# A helical minibinder against an Amycolatopsis methyltransferase

The site on this type 11 methyltransferase from Amycolatopsis posed a problem of mixed chemistry. Aromatic and aliphatic side chains, which favor burial, lay among histidines and loop backbone, which need hydrogen-bonding partners if water is displaced. A 65-residue helical binder had to accommodate both.

Target sequence: MHRTLHGLGQRHLFADGRSYDRHAGRAFRTLHRRVADDVAAAAPSDGLVLDAGCGTGLLAAEIAHRRPDLRVHGVDLQQAMVDVAVERAERAGLADRVAFTVADLADLPLPATTTDLAVSTASMHHWTDVPAIVTALHRVLRPGGPLWIYDIRWAPSRAVRAASAAAGRRTARTLVRTGAFPVALFQRLAA

Starting binder: MSRKKRRLLRKLRRFARRHLKKDFDARIIYPMFVELLRNHNYSYRRMRRLIRDFKRSMRKYLRRR

Predicted structure:
Amino acid sequence: MHRTLHGLGQRHLFADGRSYDRHAGRAFRTLHRRVADDVAAAAPSDGLVLDAGCGTGLLAAEIAHRRPDLRVHGVDLQQAMVDVAVERAERAGLADRVAFTVADLADLPLPATTTDLAVSTASMHHWTDVPAIVTALHRVLRPGGPLWIYDIRWAPSRAVRAASAAAGRRTARTLVRTGAFPVALFQRLAA
Amino acid sequence: MSRKKRRLLRKLRRFARRHLKKDFDARIIYPMFVELLRNHNYSYRRMRRLIRDFKRSMRKYLRRR
């Protein structure tokens, strides 16, 4: 069973990547700011943060700006997204410590137990194999390293909880507000 | 996807077109929710409950903006 990224339409992917960036609205920007604040508060000194499903690199850049001592590695399945993310990091002067890779999250090309904190934002609703991805993320995390998954509040928590429990981890779910009003439209799953 | 589930998605789309199209945040969240429903194999009963909760939450959100 072989799938190749080489066969994807390059013009469509690049247009989609740039179109995605233009259409990312206030909800995503507010959520990314909150997530960047959460990561910056929790990551250990000189830590390595994995941004799983990094898109155009907005969150990765926000983390790096808040904590100059952190390294950030973004991973996304789509070349068009990674191309934009690389350009963003270069223009921001972050290329020394913010890097990006095109990869399937279910098959991360990263060594086990090398990552201090893994975060994913607005990505899990796309995942077709939640257990495989969660298992792969726990593999690359150091013992005790947290996995934080932010998405719309309706995203399935049971599959994340089950896969994390198989890795010996408990999962907490909290609602995430991104504005002044009382309605929470997002959640964090923390394992 | 069964015929009953496809009918739920059509009704949800009509709700979104009627109530959500003028709010930028709602226009982003609705496609995410639809993709979630398509990517998971929920029972009809579970899917109906999720859609009901989504509509209620979006109505509260729109009232307060």
């Amino acid at each position: 069973m072989h799938r190749t990224l080489h066969g994807l339409g390059q013009r469509h992917l690049f247009a989609d990547g740039r179109s995605y960036d233009r259409h990312a609205g206030r909800a995503f920007r507010t959520l990314h700011r909150r997530v960047a604040d959460d990561v910056a508060a929790a990551a250990p000194s000189d830590g390595l943060v994995l941004d799983a499903g990094c898109g155009t690199g907005l969150l990765a850049a926000e983390i790096a700006h808040r904590r100059p001592d952190l390294r950030v590695h973004g991973v996304d399945l789509q070349q068009a997204m990674v191309d934009v993310a690389v350009e963003r990091a270069e223009r921001a002067g972050l290329a020394d410590r913010v890097a990006f890779t095109v990869a399937d999250l279910a098959d991360l090309p990263l060594p086990a137990t090398t990552t201090d904190l893994a975060v994913s934002t607005a990505s899990m609703h796309h995942w077709t194999d939640v257990p495989a991805i969660v298992t792969a993320l726990h593999r690359v995390l150091r013992p005790g390293g947290p996995l934080w998954i932010y998405d719309i509040r309706w995203a399935p928590s049971r599959a994340v909880r089950a896969a994390s429990a198989a890795a010996g981890r408990r999962t907490a779910r909290t609602l995430v507000r991104t504005g002044a009003f009382p309605v929470a439209l997002f959640q964090r799953l923390a394992a | 996807m069964s015929r009953k589930k496809r009918r739920l998605l059509r009704k949800l789309r009509r709700f979104a077109r009627r109530h959500l199209k003028k709010d930028f945040d709602a226009r982003i969240i609705y496609p995410m929710f639809v993709e979630l429903l398509r990517n998971h194999n929920y029972s009809y009963r579970r899917m109906r409950r999720l859609i009901r909760d989504f509509k209620r939450s979006m109505r509260k959100y729109l009232r307060r903006r």

All structures and changes in binding described here were computed, and none was measured. Each variant was built on the working design, the best so far, and compared with it.

## Helix 2 and the face around target W154

With the binder mutation F33->H, predicted association was strongly disfavored relative to the starting design. In helix 2, the phenylalanine had packed against target I152 and W154. Histidine kept only W154, and binder D53 lost its hydrogen bond to that tryptophan. A smaller, polar ring was probably a poor match for this nonpolar surface, and F33 stayed.

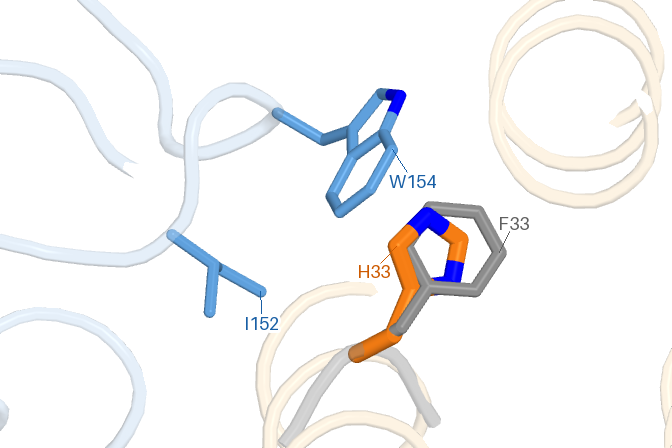
Binder F33->H beside target I152 and W154, with the old side chain gray, the new one orange and target residues blue. The close-ups each come from a single predicted structure, whose polar contacts are dashed; the discussion ignores those that don't recur across predictions.

For F24->M together with H40->Q, the predicted binding outlook was positive. In helix 2, F24 had made no steady contact, whereas methionine packed against target H23. In the loop after that helix, glutamine preserved the histidine's packing on target P156 and added a hydrogen bond to the backbone of W127, a task suited to a flexible amide. Either mutation might have been responsible, and both entered the working design.

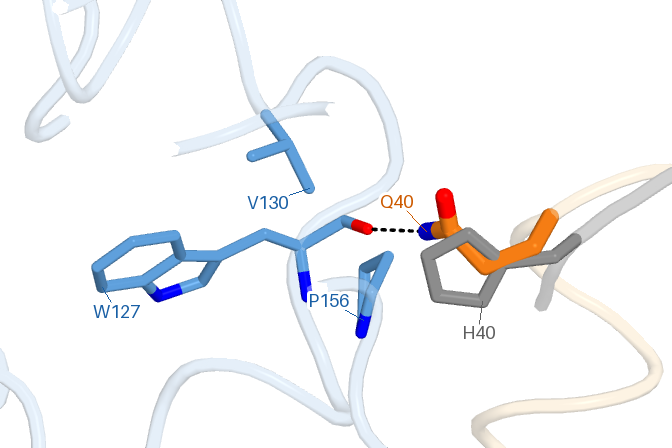
Binder H40->Q with target W127, V130 and P156.

## Charged side chains of helices 2 and 3

The R46->K variant was predicted to bind about as strongly as the working design. The helix 3 arginine had lain near the like charge of target R158. Lysine, also positive, made no steady contact, while binder R27 gained packing on target F14. Any relief of repulsion brought no evident benefit, and R46 was retained.

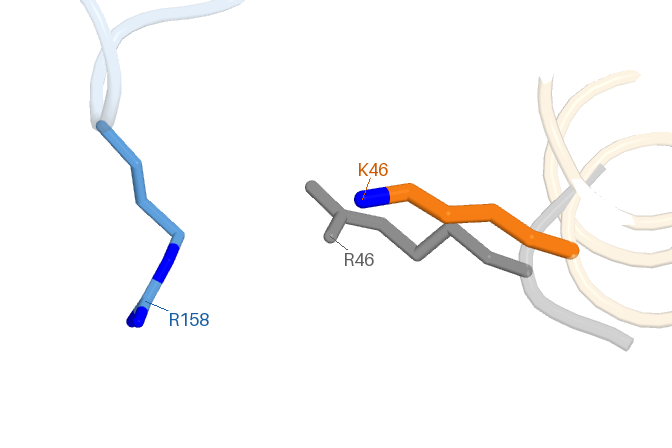
Binder R46->K near target R158.

The sequence containing R27->A bound with essentially unchanged tightness in the model. This helix 2 arginine had only grazed target H23, and alanine instead packed against F14. The long charged side chain appeared dispensable, but its removal offered no advantage and was not adopted.

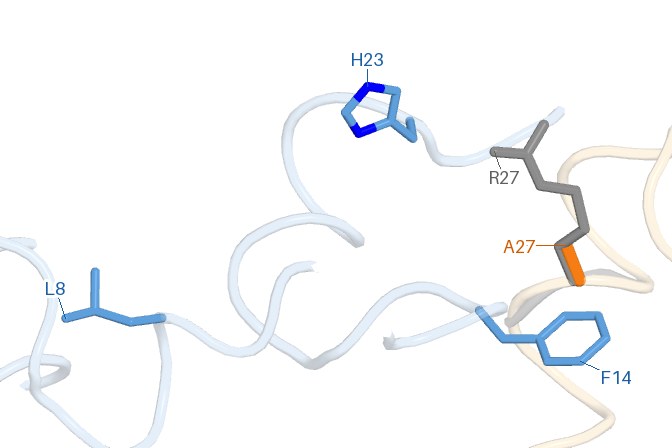
Binder R27->A with target L8, F14 and H23.

The modeled complex suggested that E35->M left binding much as it was. From helix 2, glutamate had packed against target H125 and H126 and hydrogen-bonded to the latter. Methionine gave up H126 and packed on H125 and F14. Nonpolar contact may have offset the lost bond, or neither may have mattered much. The working design kept E35.

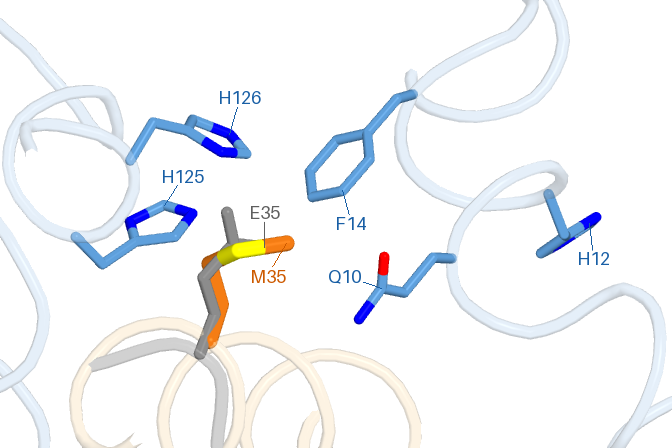
Binder E35->M with target Q10, H12, F14, H125 and H126.

## The middle of helix 2

For P31->H, the model expected binding to rise. Neither residue touched the target steadily, so direct contacts did not explain the result. Elsewhere, binder D25 gained packing on target R26 and F181, and binder I29 on F181. Lost were the packing of binder M24 on H23 and Y61 on L185, and the hydrogen bond from E35 to H126.

Proline lacks a backbone amide hydrogen and can bend a helix, so replacing it may have let helix 2 settle differently against the target. H31 joined M24 and Q40 in the working design.

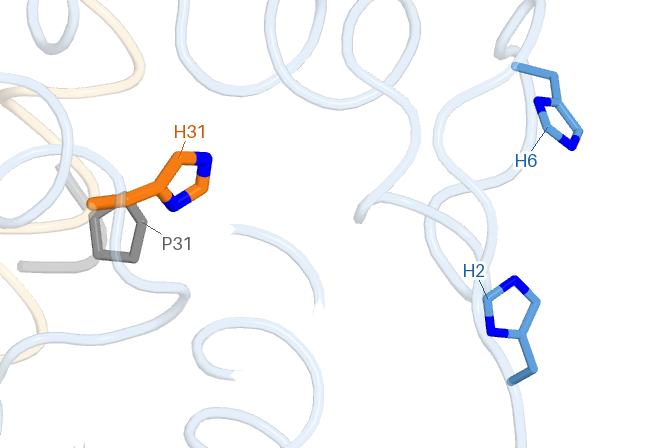
Binder P31->H with target H2 and H6.

## The target loop around V183 and the histidine pair

With K60->A, predicted association was on par with the working design. The helix 3 lysine had packed against target V183, presumably through its hydrocarbon stem, and alanine scarcely reached it. Binder H31 meanwhile gained contact with target L13. The lysine's packing seemed to contribute little, and the mutation was set aside.

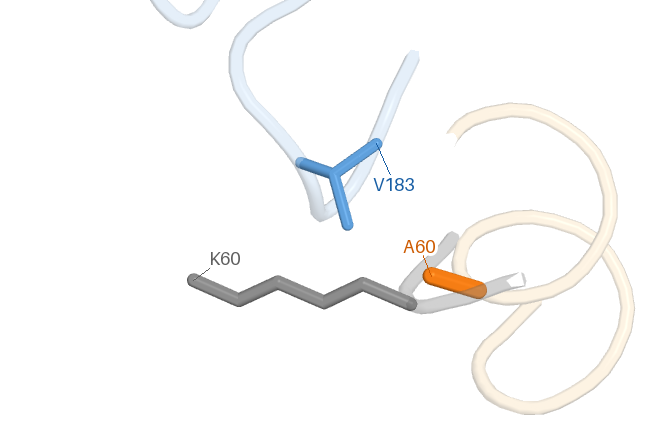
Binder K60->A beside target V183.

The predicted outlook for E35->A combined with Y42->P was neutral. Glutamate, by then only packing on target H126, gave way to an alanine that brushed H125 and H126. In the binder's loop, tyrosine had made glancing contact with target W154 and P156, and proline made no steady contact. Loops often accommodate proline more readily than helices do, and little packing was at stake here. Neither mutation was kept.

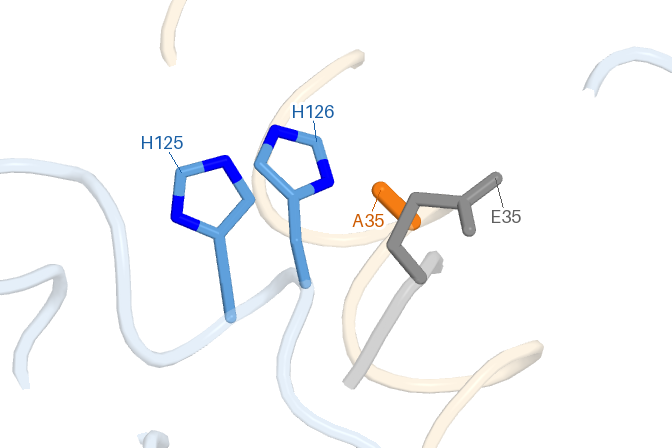
Binder E35->A beside target H125 and H126.

The R64->A variant was computed to bind about as well as the working design. Near the end of helix 3, both residues packed against target P182. That contact evidently needed neither a long side chain nor a charge. With nothing gained, R64 remained.

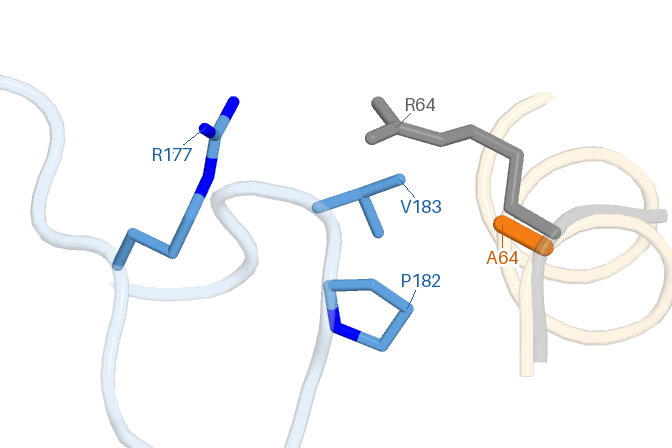
Binder R64->A with target R177, P182 and V183.

## The surface between target H125 and I152

The sequence containing L36->Q bound more loosely in the model. This helix 2 leucine had packed against target H125, I152, W154 and A155. Glutamine kept H125 and A155, reached P156 and formed hydrogen bonds to the backbone of W154 and A155, but no longer packed on I152 or W154. Binder I29 also lost target F181, and binder L50 lost W154, although D25, I28 and H31 gained contacts with target G25, R22 and F14, respectively.

The new hydrogen bonds apparently did not repay the lost nonpolar packing and the cost of stripping water from an amide. L36 was retained.

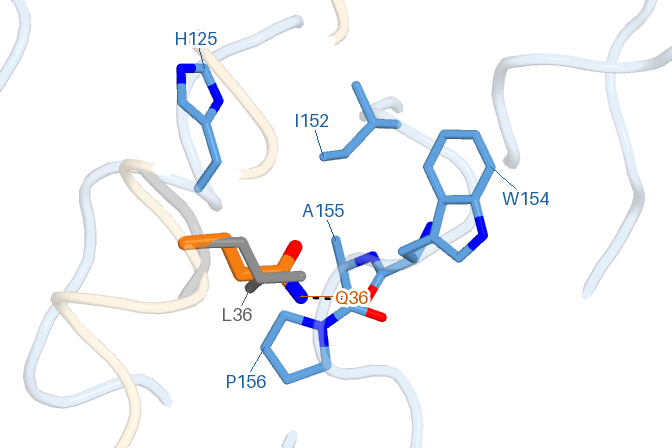
Binder L36->Q among target H125, I152, W154, A155 and P156.

The modeled complex suggested that M32->V with F33->V loosened binding. Methionine had reached from helix 2 to target F28, A122, H125, I152 and F186, and valine fell short of A122 and F186. At position 33, valine kept W154 but lost I152, as histidine had. Binder L36 also lost I152, and S57 lost W154. New contacts from binder M24 to target H23, and from Y42 and D53 to W154, did not appear to compensate.

Valine is nonpolar, but short and less suited to a helix, so reach and shape probably mattered as well as hydrophobicity. The loss could not be assigned to either mutation alone, and both were discarded.

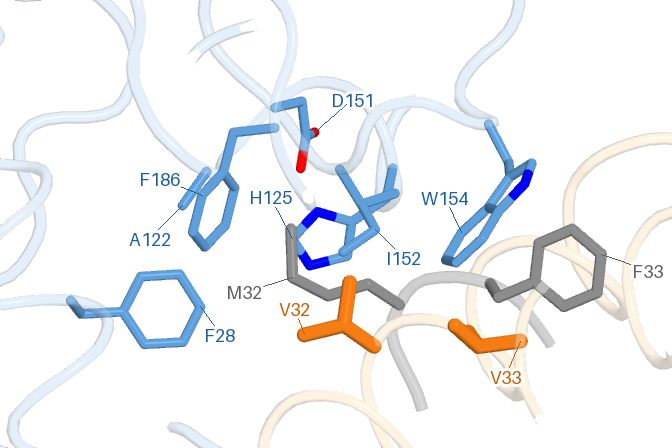
Binder M32->V and F33->V with target F28, A122, H125, D151, I152, W154 and F186.

## Contacts with target H126 and P182

For E35->A paired with R64->A, the model expected binding to hold. As before, alanine 35 traded packing on target H126 for slight contact with both histidines, and alanine 64 still packed on P182. Removing the two opposite charges together revealed no dependence on either, and the working design was unchanged.

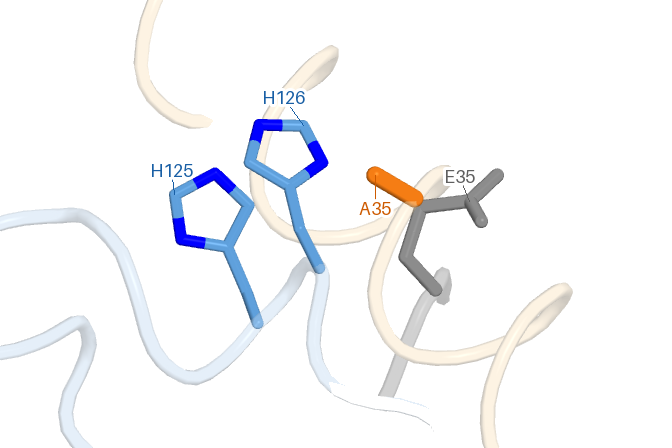
Binder E35->A, from the variant with R64->A, beside target H125 and H126.

## The target segment around G25 and the loop at F181

With M24->P, predicted association matched that of the working design. Methionine by then only skimmed target G25, and proline made no steady contact. Position 24 lay near the start of helix 2, where proline is usually easier to accommodate than at a central position such as 31. M24 stayed.

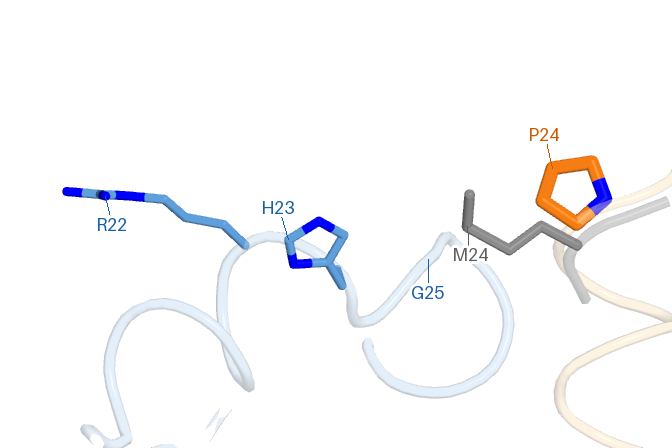
Binder M24->P near target R22, H23 and G25.

For I28->V, the predicted outlook was neutral. The helix 2 isoleucine had packed against target A24, A27 and F28, and valine, one carbon smaller, retained the last two. The contact with A24 therefore seemed expendable, though the mutation was not carried forward.

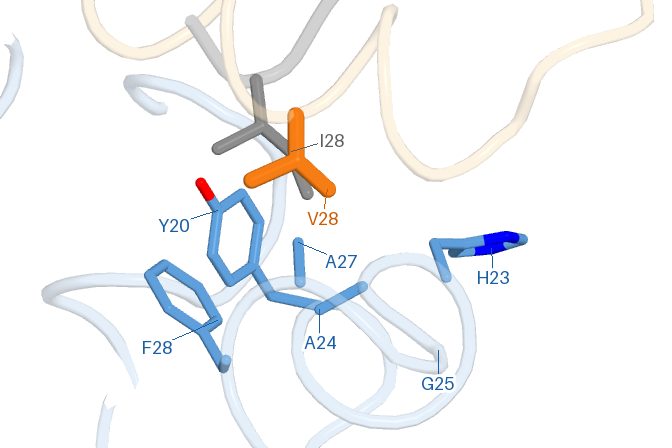
Binder I28->V with target Y20, H23, A24, G25, A27 and F28.

The Y61->A variant was predicted to bind about as strongly as the working design. The helix 3 tyrosine had packed on target F181 and P182, and alanine kept only F181. Binder R65 gained packing on F181 and a hydrogen bond to the backbone of A180, while D25 gained target G25. These contacts may have made up for the missing ring. Y61 was retained.

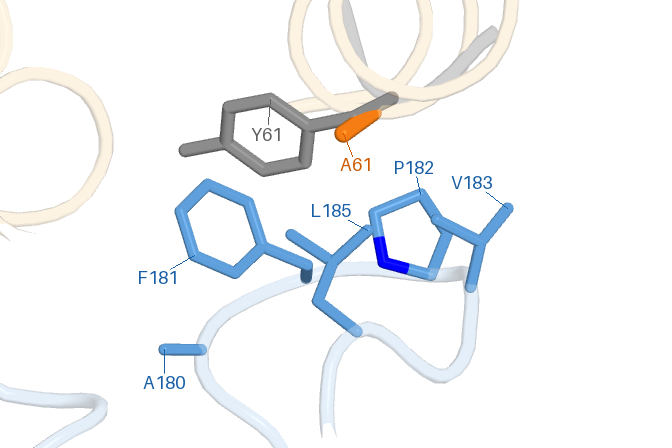
Binder Y61->A with target A180, F181, P182, V183 and L185.

## What the target asked of a binder

The best design overall carried F24->M, P31->H and H40->Q. It was predicted to bind better than the starting design, with a confidently modeled interface.

Final binder: MSRKKRRLLRKLRRFARRHLKKDMDARIIYHMFVELLRNQNYSYRRMRRLIRDFKRSMRKYLRRR

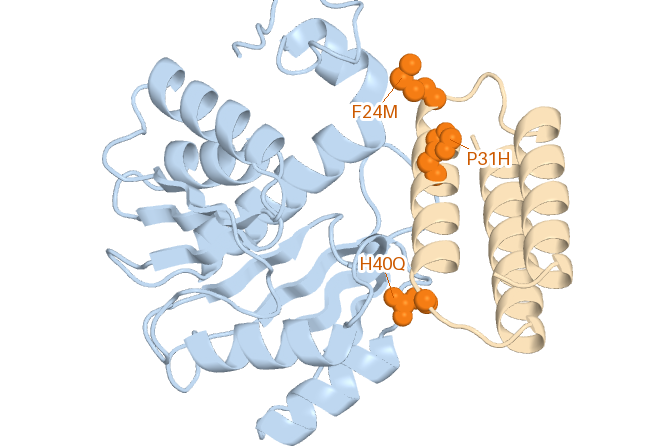
The final complex, with the target pale blue, the binder pale orange and the side chains that differ from the start as orange spheres.

The predictions favored substantial nonpolar side chains along helix 2: an aromatic F33 against target I152 and W154, an aliphatic L36 beside it, and probably a long M32 reaching A122 and F186. Binder I29, L50 and F54 also packed against W154, although they were never varied.

Around this patch, polar side chains met target backbone: binder D25 at R26 and A27, N39 at H125 and H126, and Q40 at W127. None was tested in isolation. Binder positions 27, 28, 35, 46, 60, 61 and 64 tolerated the replacements tried, without predicted gain.

The predictions argued against proline at position 31, polar replacements at 33 or 36, and shortening 32 and 33 together. At position 36, they favored keeping nonpolar packing even when a substitute offered new hydrogen bonds.